The surface covered by this binder belongs to an acetyltransferase from Acetobacteraceae. It is built mainly from strands, bordered by loops and a little helix, and it mixes nonpolar side chains with scattered charges. The binder is a 125-residue nanobody, numbered sequentially rather than by an antibody scheme.

Target: MTDAEILGAQAPKHAVIYRDGDAVGMLLPITTSVWEVHCGAASAMRGKAALAAFRRLLSEFWFDHPEVQELIGVMKSEHLCARYNAARLGFERVNTSPIAWPDGTVRETADYRMKRP

Starting nanobody: EVQLVESGGGLVQPGGSLRLSCAASGFDISLNDLAWFRQAPGKEREGVSGIDPDDGSTYYADSVKGRFTISSDNAKNTVYLQMNSLRPEDTAVYYCARLVFRTPDLLDESGYSYWGKGTLVTVSS

The predicted pose of the binder on its target:
């Protein structure tokens, strides 16, 4: 599967992509020191294997980007596994914001934050 | 916190001009595509214009091409929409948003997040 197929969309130009097997991490700068992260894995990759792959991706990101102090995870989870992985990776839910969606509904979006270890 | 704040809306006569501003705080516009969208009462939100921070490339909906100009000022962390030759059908709430995922149409709202609260533009005689 391509990175775009695993993520469900194509990454913008400024995104940094990490891959470990069928797990993909897309990281986007918000500022020089605060970046946004989106993770996905092919459906065949399960539980502990996906978590281990995401840990390796994030470890490599932290090494490659010493200037980054914080990651923000924005959960558009279509699966319960996304919230499970965020907690296990060390993200904490810190905010909920109402956001208007294209169908005219207002939905809550959760911000998850992780500081540099 | 990441915020986009739109301003510059108001009441204007057909043929008039307005300049909208989208002030960003908590993120750098030099690192992020921003775009303008609009939503008229009872209609779906539609893309208006966007700008790529790398090369300054701009893109426009056909309905506004030639009349609207998007620009950016990195020092002020602000994106502008200059709207000329305004028509009654331009009446809408105008929003700016940050690109997260590319779609084949870069003015497809499904690729955008961190929406502002909007600024109202009314074009009426």
């Amino acid at each position: 599967m391509t990175d775009a197929e695993i993520l469900g969309a194509q990454a913008p130009k400024h995104a940094v992509i990490y891959r470990d097997g069928d797990a993909v991490g897309m990281l986007l700068p918000i500022t020089t020191s605060v970046w946004e992260v989106h993770c996905g894995a092919a459906s065949a990759m399960r539980g502990k294997a996906a978590l281990a792959a995401f840990r390796r991706l994030l470890s490599e990101f932290w090494f490659d980007h010493p200037e980054v102090q914080e990651l923000i995870g924005v959960m558009k989870s279509e699966h319960l596994c996304a919230r499970y992985n965020a907690a296990r990776l060390g993200f904490e839910r810190v905010n909920t914001s109402p956001i208007a969606w294209p169908d005219g509904t207002v939905r809550e979006t959760a911000d998850y934050r992780m500081k540099r270890p | 916190e990441v915020q986009l704040v739109e301003s510059g809306g108001g009441l204007v006569q057909p043929g008039g001009s307005l300049r909208l501003s989208c002030a960003a705080s908590g993120f750098d516009i030099s690192l992020n595509d921003l775009a303008w969208f609009r939503q008229a009462p009872g209609k779906e939100r539609e893309g208006v214009s966007g700008i790529d921070p790398d090369d300054g490339s701009t893109y426009y909906a056909d309905s506004v091409k030639g009349r609207f100009t998007i620009s950016s000022d990195n020092a002020k962390n602000t994106v502008y929409l200059q709207m000329n030759s305004l028509r009654p059908e331009d009446t809408a709430v105008y929003y700016c948003a940050r690109l997260v995922f590319r779609t084949p149409d870069l003015l497809d709202e499904s690729g955008y997040s961190y929406w502002g609260k909007g600024t109202l533009v009314t074009v009426s005689s």

All structures and binding effects here are computed, so treat them as plausible estimates rather than measurements. Each variant puts substitutions into the best nanobody so far, called the incumbent. The first incumbent is the starting design, which cannot be placed reliably on the target.

Once Asn32→Arg/Phe101→Ile is introduced, the binder is predicted to become weaker. CDR1 gains a positive charge and CDR3 loses an aromatic ring, but neither design docks convincingly, so contacts cannot explain the loss.

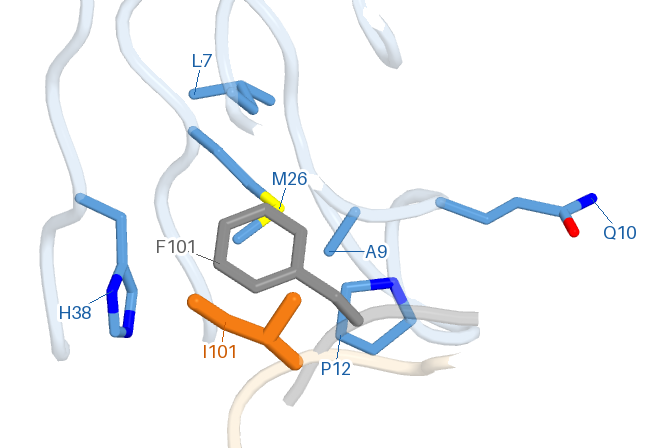
Phe101→Ile near target Ala9, Met26 and His38, with the old side chain gray, the new one orange and target residues blue. Only one of the repeated predictions is pictured each time, with dashes for its possible hydrogen bonds; only those that persist from model to model count as bonds in the text.

Against the incumbent, Gly26→Leu/Phe101→Tyr likely ties on binding. It adds bulk to CDR1 and a hydroxyl to the CDR3 ring, and the placement remains uncertain. The starting design stays.

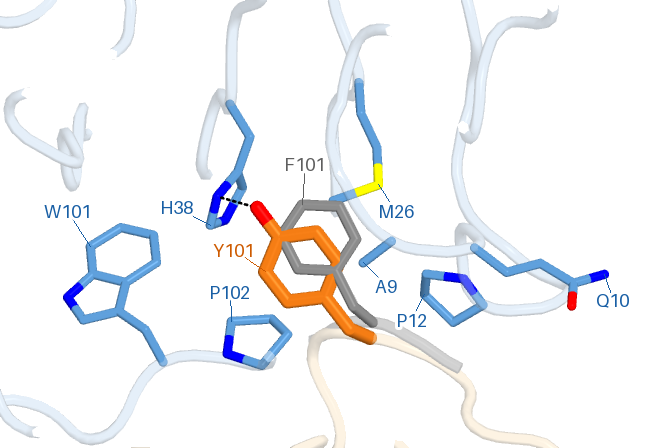
Phe101→Tyr near target Ala9, Met26, His38 and Trp101.

The Leu31→Asp/Ser110→Ile variant is predicted to perform worse than the incumbent. CDR1 trades a hydrophobic side chain for a charge, while CDR3 becomes greasier. With no dependable pose, the cause stays open.

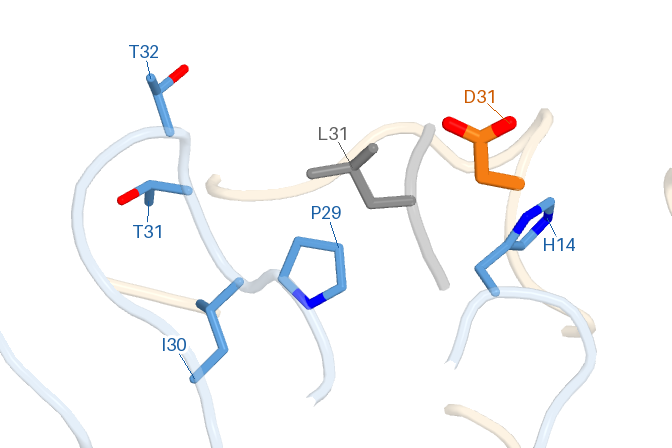
Leu31→Asp near target His14, Pro29 and Thr31.

With Asp54→His/Arg98→Gln, modelled binding weakens. An acid leaves CDR2 and a base leaves CDR3, but there is still no trustworthy interface on which to judge either.

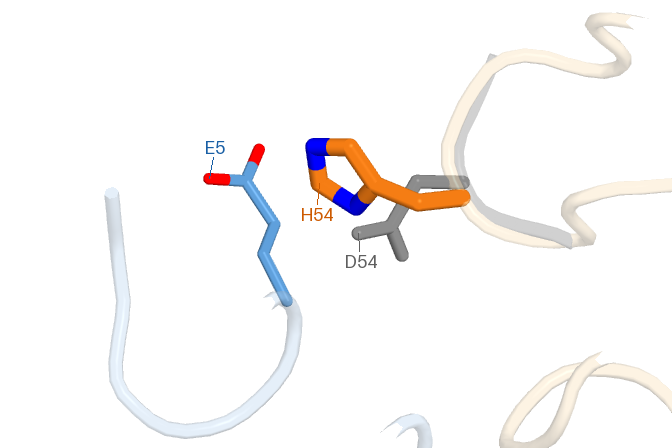
Asp54→His with target Glu5, the old binder laid onto the new pose.

Phe101→Tyr alone likely ties with the incumbent. The hydroxyl makes no evident difference in this poorly docked background, which suggests that Gly26→Leu also did little.

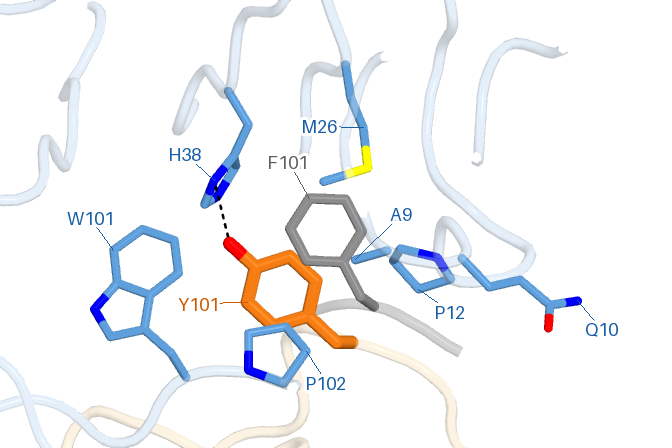
Phe101→Tyr beside target Gln10, Pro12, Met26 and His38.

The Arg102→Tyr/Tyr114→His variant performs worse than the incumbent in the prediction. Both substitutions lie in CDR3, and one removes a positive charge. The docking is again too uncertain to supply a reason.

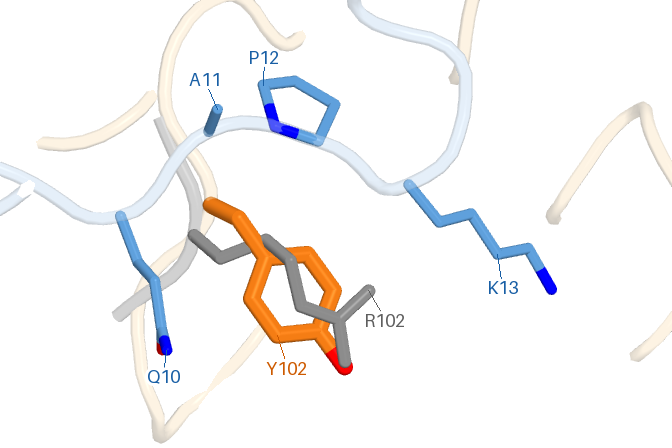
Arg102→Tyr near target Gln10, Ala11, Pro12 and Lys13.

Once Glu109→Pro/Tyr112→Phe is introduced, the binder is predicted to become tighter, and this pair is carried forward. A credible pose now appears, with the binder's Pro109 resting against target Pro102, while its Phe112 has no consistent partner. Proline may help by stiffening CDR3 and offering a nonpolar ring in place of a charge, though the two substitutions cannot be credited separately.

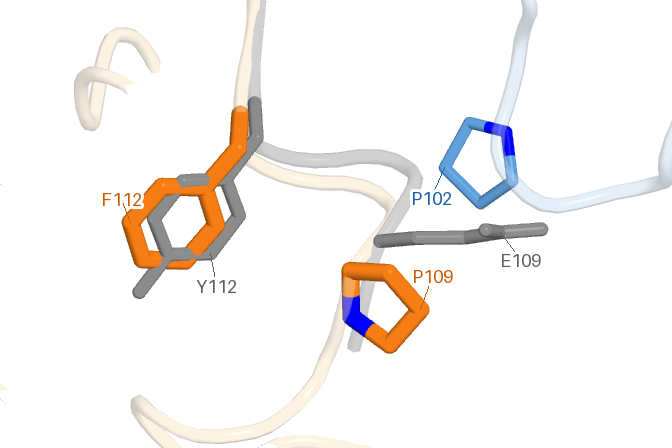
Glu109→Pro/Tyr112→Phe with target Pro102.

Against the new incumbent, Leu31→Phe/Tyr114→Arg likely loses on binding. The binder's Leu31 lay against target Pro29 and Thr31, and its Tyr114 against target Glu36; now the pose becomes unreliable. A rigid ring may fit poorly where leucine sat, but either substitution could be responsible.

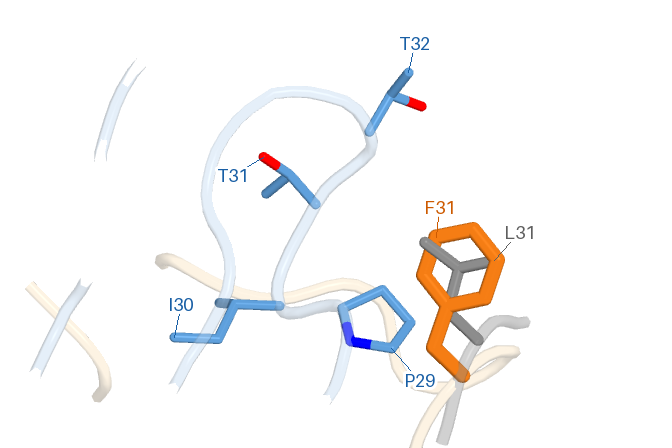
Leu31→Phe near target Pro29, Ile30, Thr31 and Thr32.

The Phe27→Thr/Tyr114→Lys variant is expected to perform on par with the incumbent, which stays. In CDR1, Thr27 keeps phenylalanine's contact with target Ile30 and hydrogen-bonds to that residue's backbone, as the binder's Asn32 now does too. In CDR3, Lys114 exchanges tyrosine's contact with target Glu36 for a salt bridge to target Asp111, while Pro109 loses touch with target Pro102. Gains and losses may cancel: new polar bonds need not bring a net benefit.

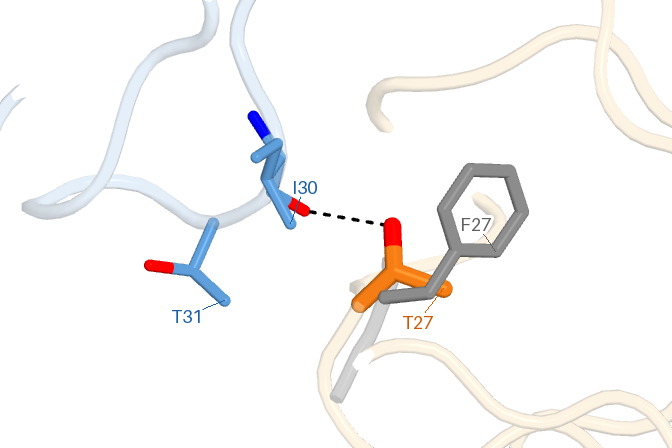
Phe27→Thr beside target Ile30 and Thr31.

With Leu31→Ala/Asp54→Tyr, predicted binding becomes much weaker, and the pose is no longer dependable. Alanine is probably too short to cover target Pro29 and Thr31 as leucine did. Meanwhile, tyrosine removes a CDR2 negative charge that lay against target Lys13. Both could contribute.

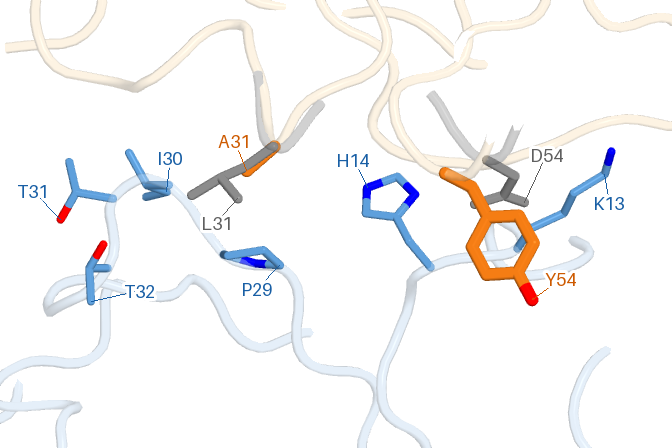
Leu31→Ala/Asp54→Tyr near target Lys13, His14, Pro29 and Thr31.

Leu31→Phe/Pro53→Ser likely loses to the incumbent, again without a reliable placement. The binder's Pro53 only grazed target His14, whereas its Leu31 was seated on target Pro29 and Thr31. Phe31 has now accompanied different partners into a loss, which casts suspicion on it without isolating it.

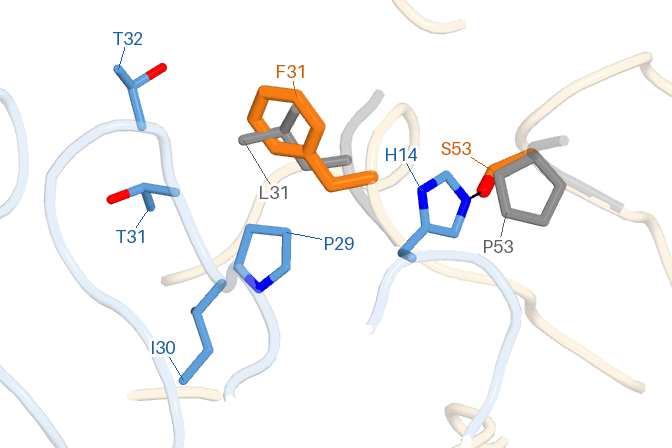
Leu31→Phe/Pro53→Ser near target His14, Pro29 and Thr31.

The Phe101→Ser/Pro109→Leu variant is computed to perform worse than the incumbent. The binder's Phe101 spanned target Ala9, Met26 and His38, a patch that serine is too small to cover, and its Pro109 met target Pro102. Losing the ring, loosening the loop, or both may explain why the docking becomes doubtful.

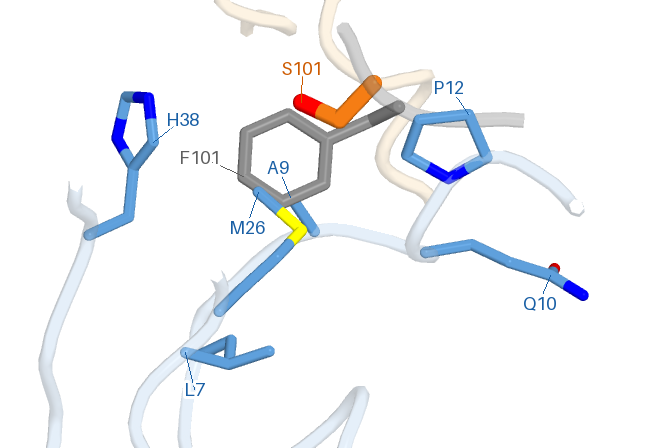
Phe101→Ser near target Leu7, Ala9, Met26 and His38.

Once Gly111→Pro/Tyr114→Arg is introduced, the binder is predicted to become much tighter, making this the incumbent. Where glycine had no lasting contact, the binder's Pro111 nestles against target Ala9, Trp101 and Pro102. Its Arg114 forms a salt bridge to target Asp111, replacing tyrosine's contact with target Glu36. The binder's Phe112 also settles onto target His38, Val74 and Met75, although its Asp54 leaves target Lys13. Proline plausibly shapes CDR3 so that its neighbor can engage. Arg114 appeared earlier in a losing pair, and its own share is unknown.

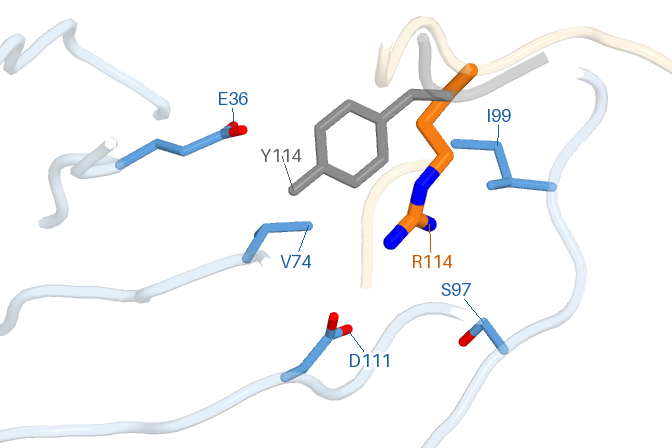
Tyr114→Arg near target Glu36, Val74, Ile99 and Asp111.

Against this incumbent, Arg98→Met/Phe101→Tyr likely loses by a wide margin. The binder's Arg98 formed a salt bridge with target Glu36, whereas methionine merely brushes target Ile30, and the binder's Arg114 now pairs with that glutamate. Its Tyr101 keeps target Ala9, Met26 and His38, hydrogen-bonding to the histidine, but loses target Gln10. The binder's Asp28, Val100 and Arg102 also lose contact with target Thr31, His38 and Pro12, respectively. Removing Arg98 is the likelier cause, since Tyr101 alone was neutral, though only in a poorly docked background.

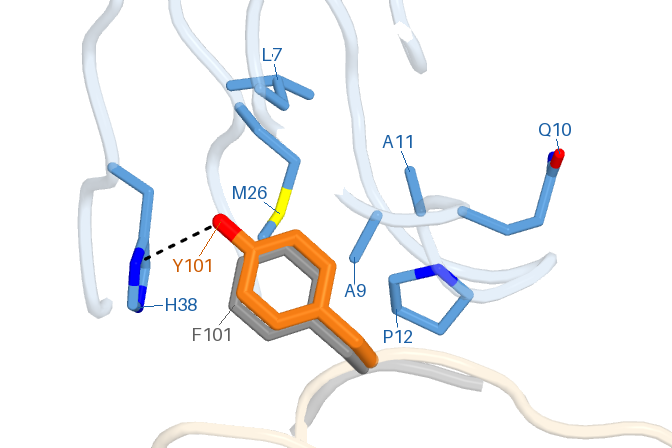
Phe101→Tyr among target Ala9, Gln10, Met26 and His38.

The Pro53→Ser variant is predicted to perform better than the incumbent and is kept. In CDR2, serine turns proline's nonpolar contact with target His14 into a hydrogen bond, and the neighboring Asp54 returns to target Lys13. A small hydroxyl seems to suit this polar edge. The result also points toward Phe31 in the earlier loss with Ser53, although the background has changed.

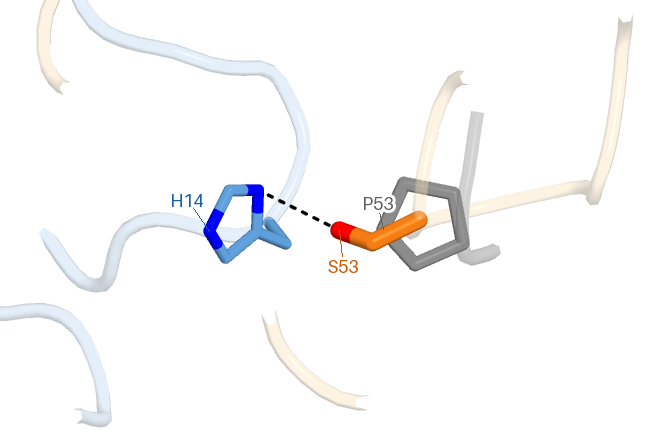
Pro53→Ser beside target His14.

The best design overall carries Pro53→Ser/Glu109→Pro/Gly111→Pro/Tyr112→Phe/Tyr114→Arg. It is predicted to bind far better than the start, with a confidently modelled interface.

Final nanobody: EVQLVESGGGLVQPGGSLRLSCAASGFDISLNDLAWFRQAPGKEREGVSGIDSDDGSTYYADSVKGRFTISSDNAKNTVYLQMNSLRPEDTAVYYCARLVFRTPDLLDPSPFSRWGKGTLVTVSS

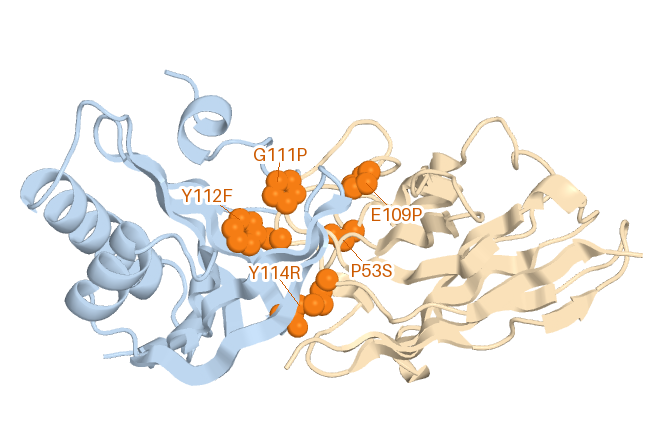
The whole final complex, target pale blue and binder pale orange, with side chains that differ from the start as orange spheres.

For this target, the predictions favor a CDR3 rich in nonpolar rings. The binder's Phe101 covers target Leu7, Ala9, Gln10, Met26 and His38, and its Phe112 covers target His38, Val74, Met75, Trp101 and Thr109. Its prolines at 109 and 111 meet target Pro102, and its Val100 meets target Leu28 and His38. CDR1 adds a medium aliphatic side chain, Leu31, against target Pro29 and Thr31.

Around this packing, the predictions favor matched polar groups: binder Arg98 for target Glu36, binder Asp52 and Asp54 for target Lys13, and binder Ser53 for target His14. Hydrogen bonds from the binder's Asp28, Asn32 and Arg102 reach the target backbone at Ile30, Pro29 and Gln10, respectively. The binder's Arg114 is retained, but its salt bridge is not among the final contacts, so its role is less certain.

The predictions argue against charging, shrinking or enlarging the binder's Leu31, removing its ring at 101, or neutralizing its Arg98 or Asp54. Each of these warnings rests on paired substitutions, so none is established for one residue alone.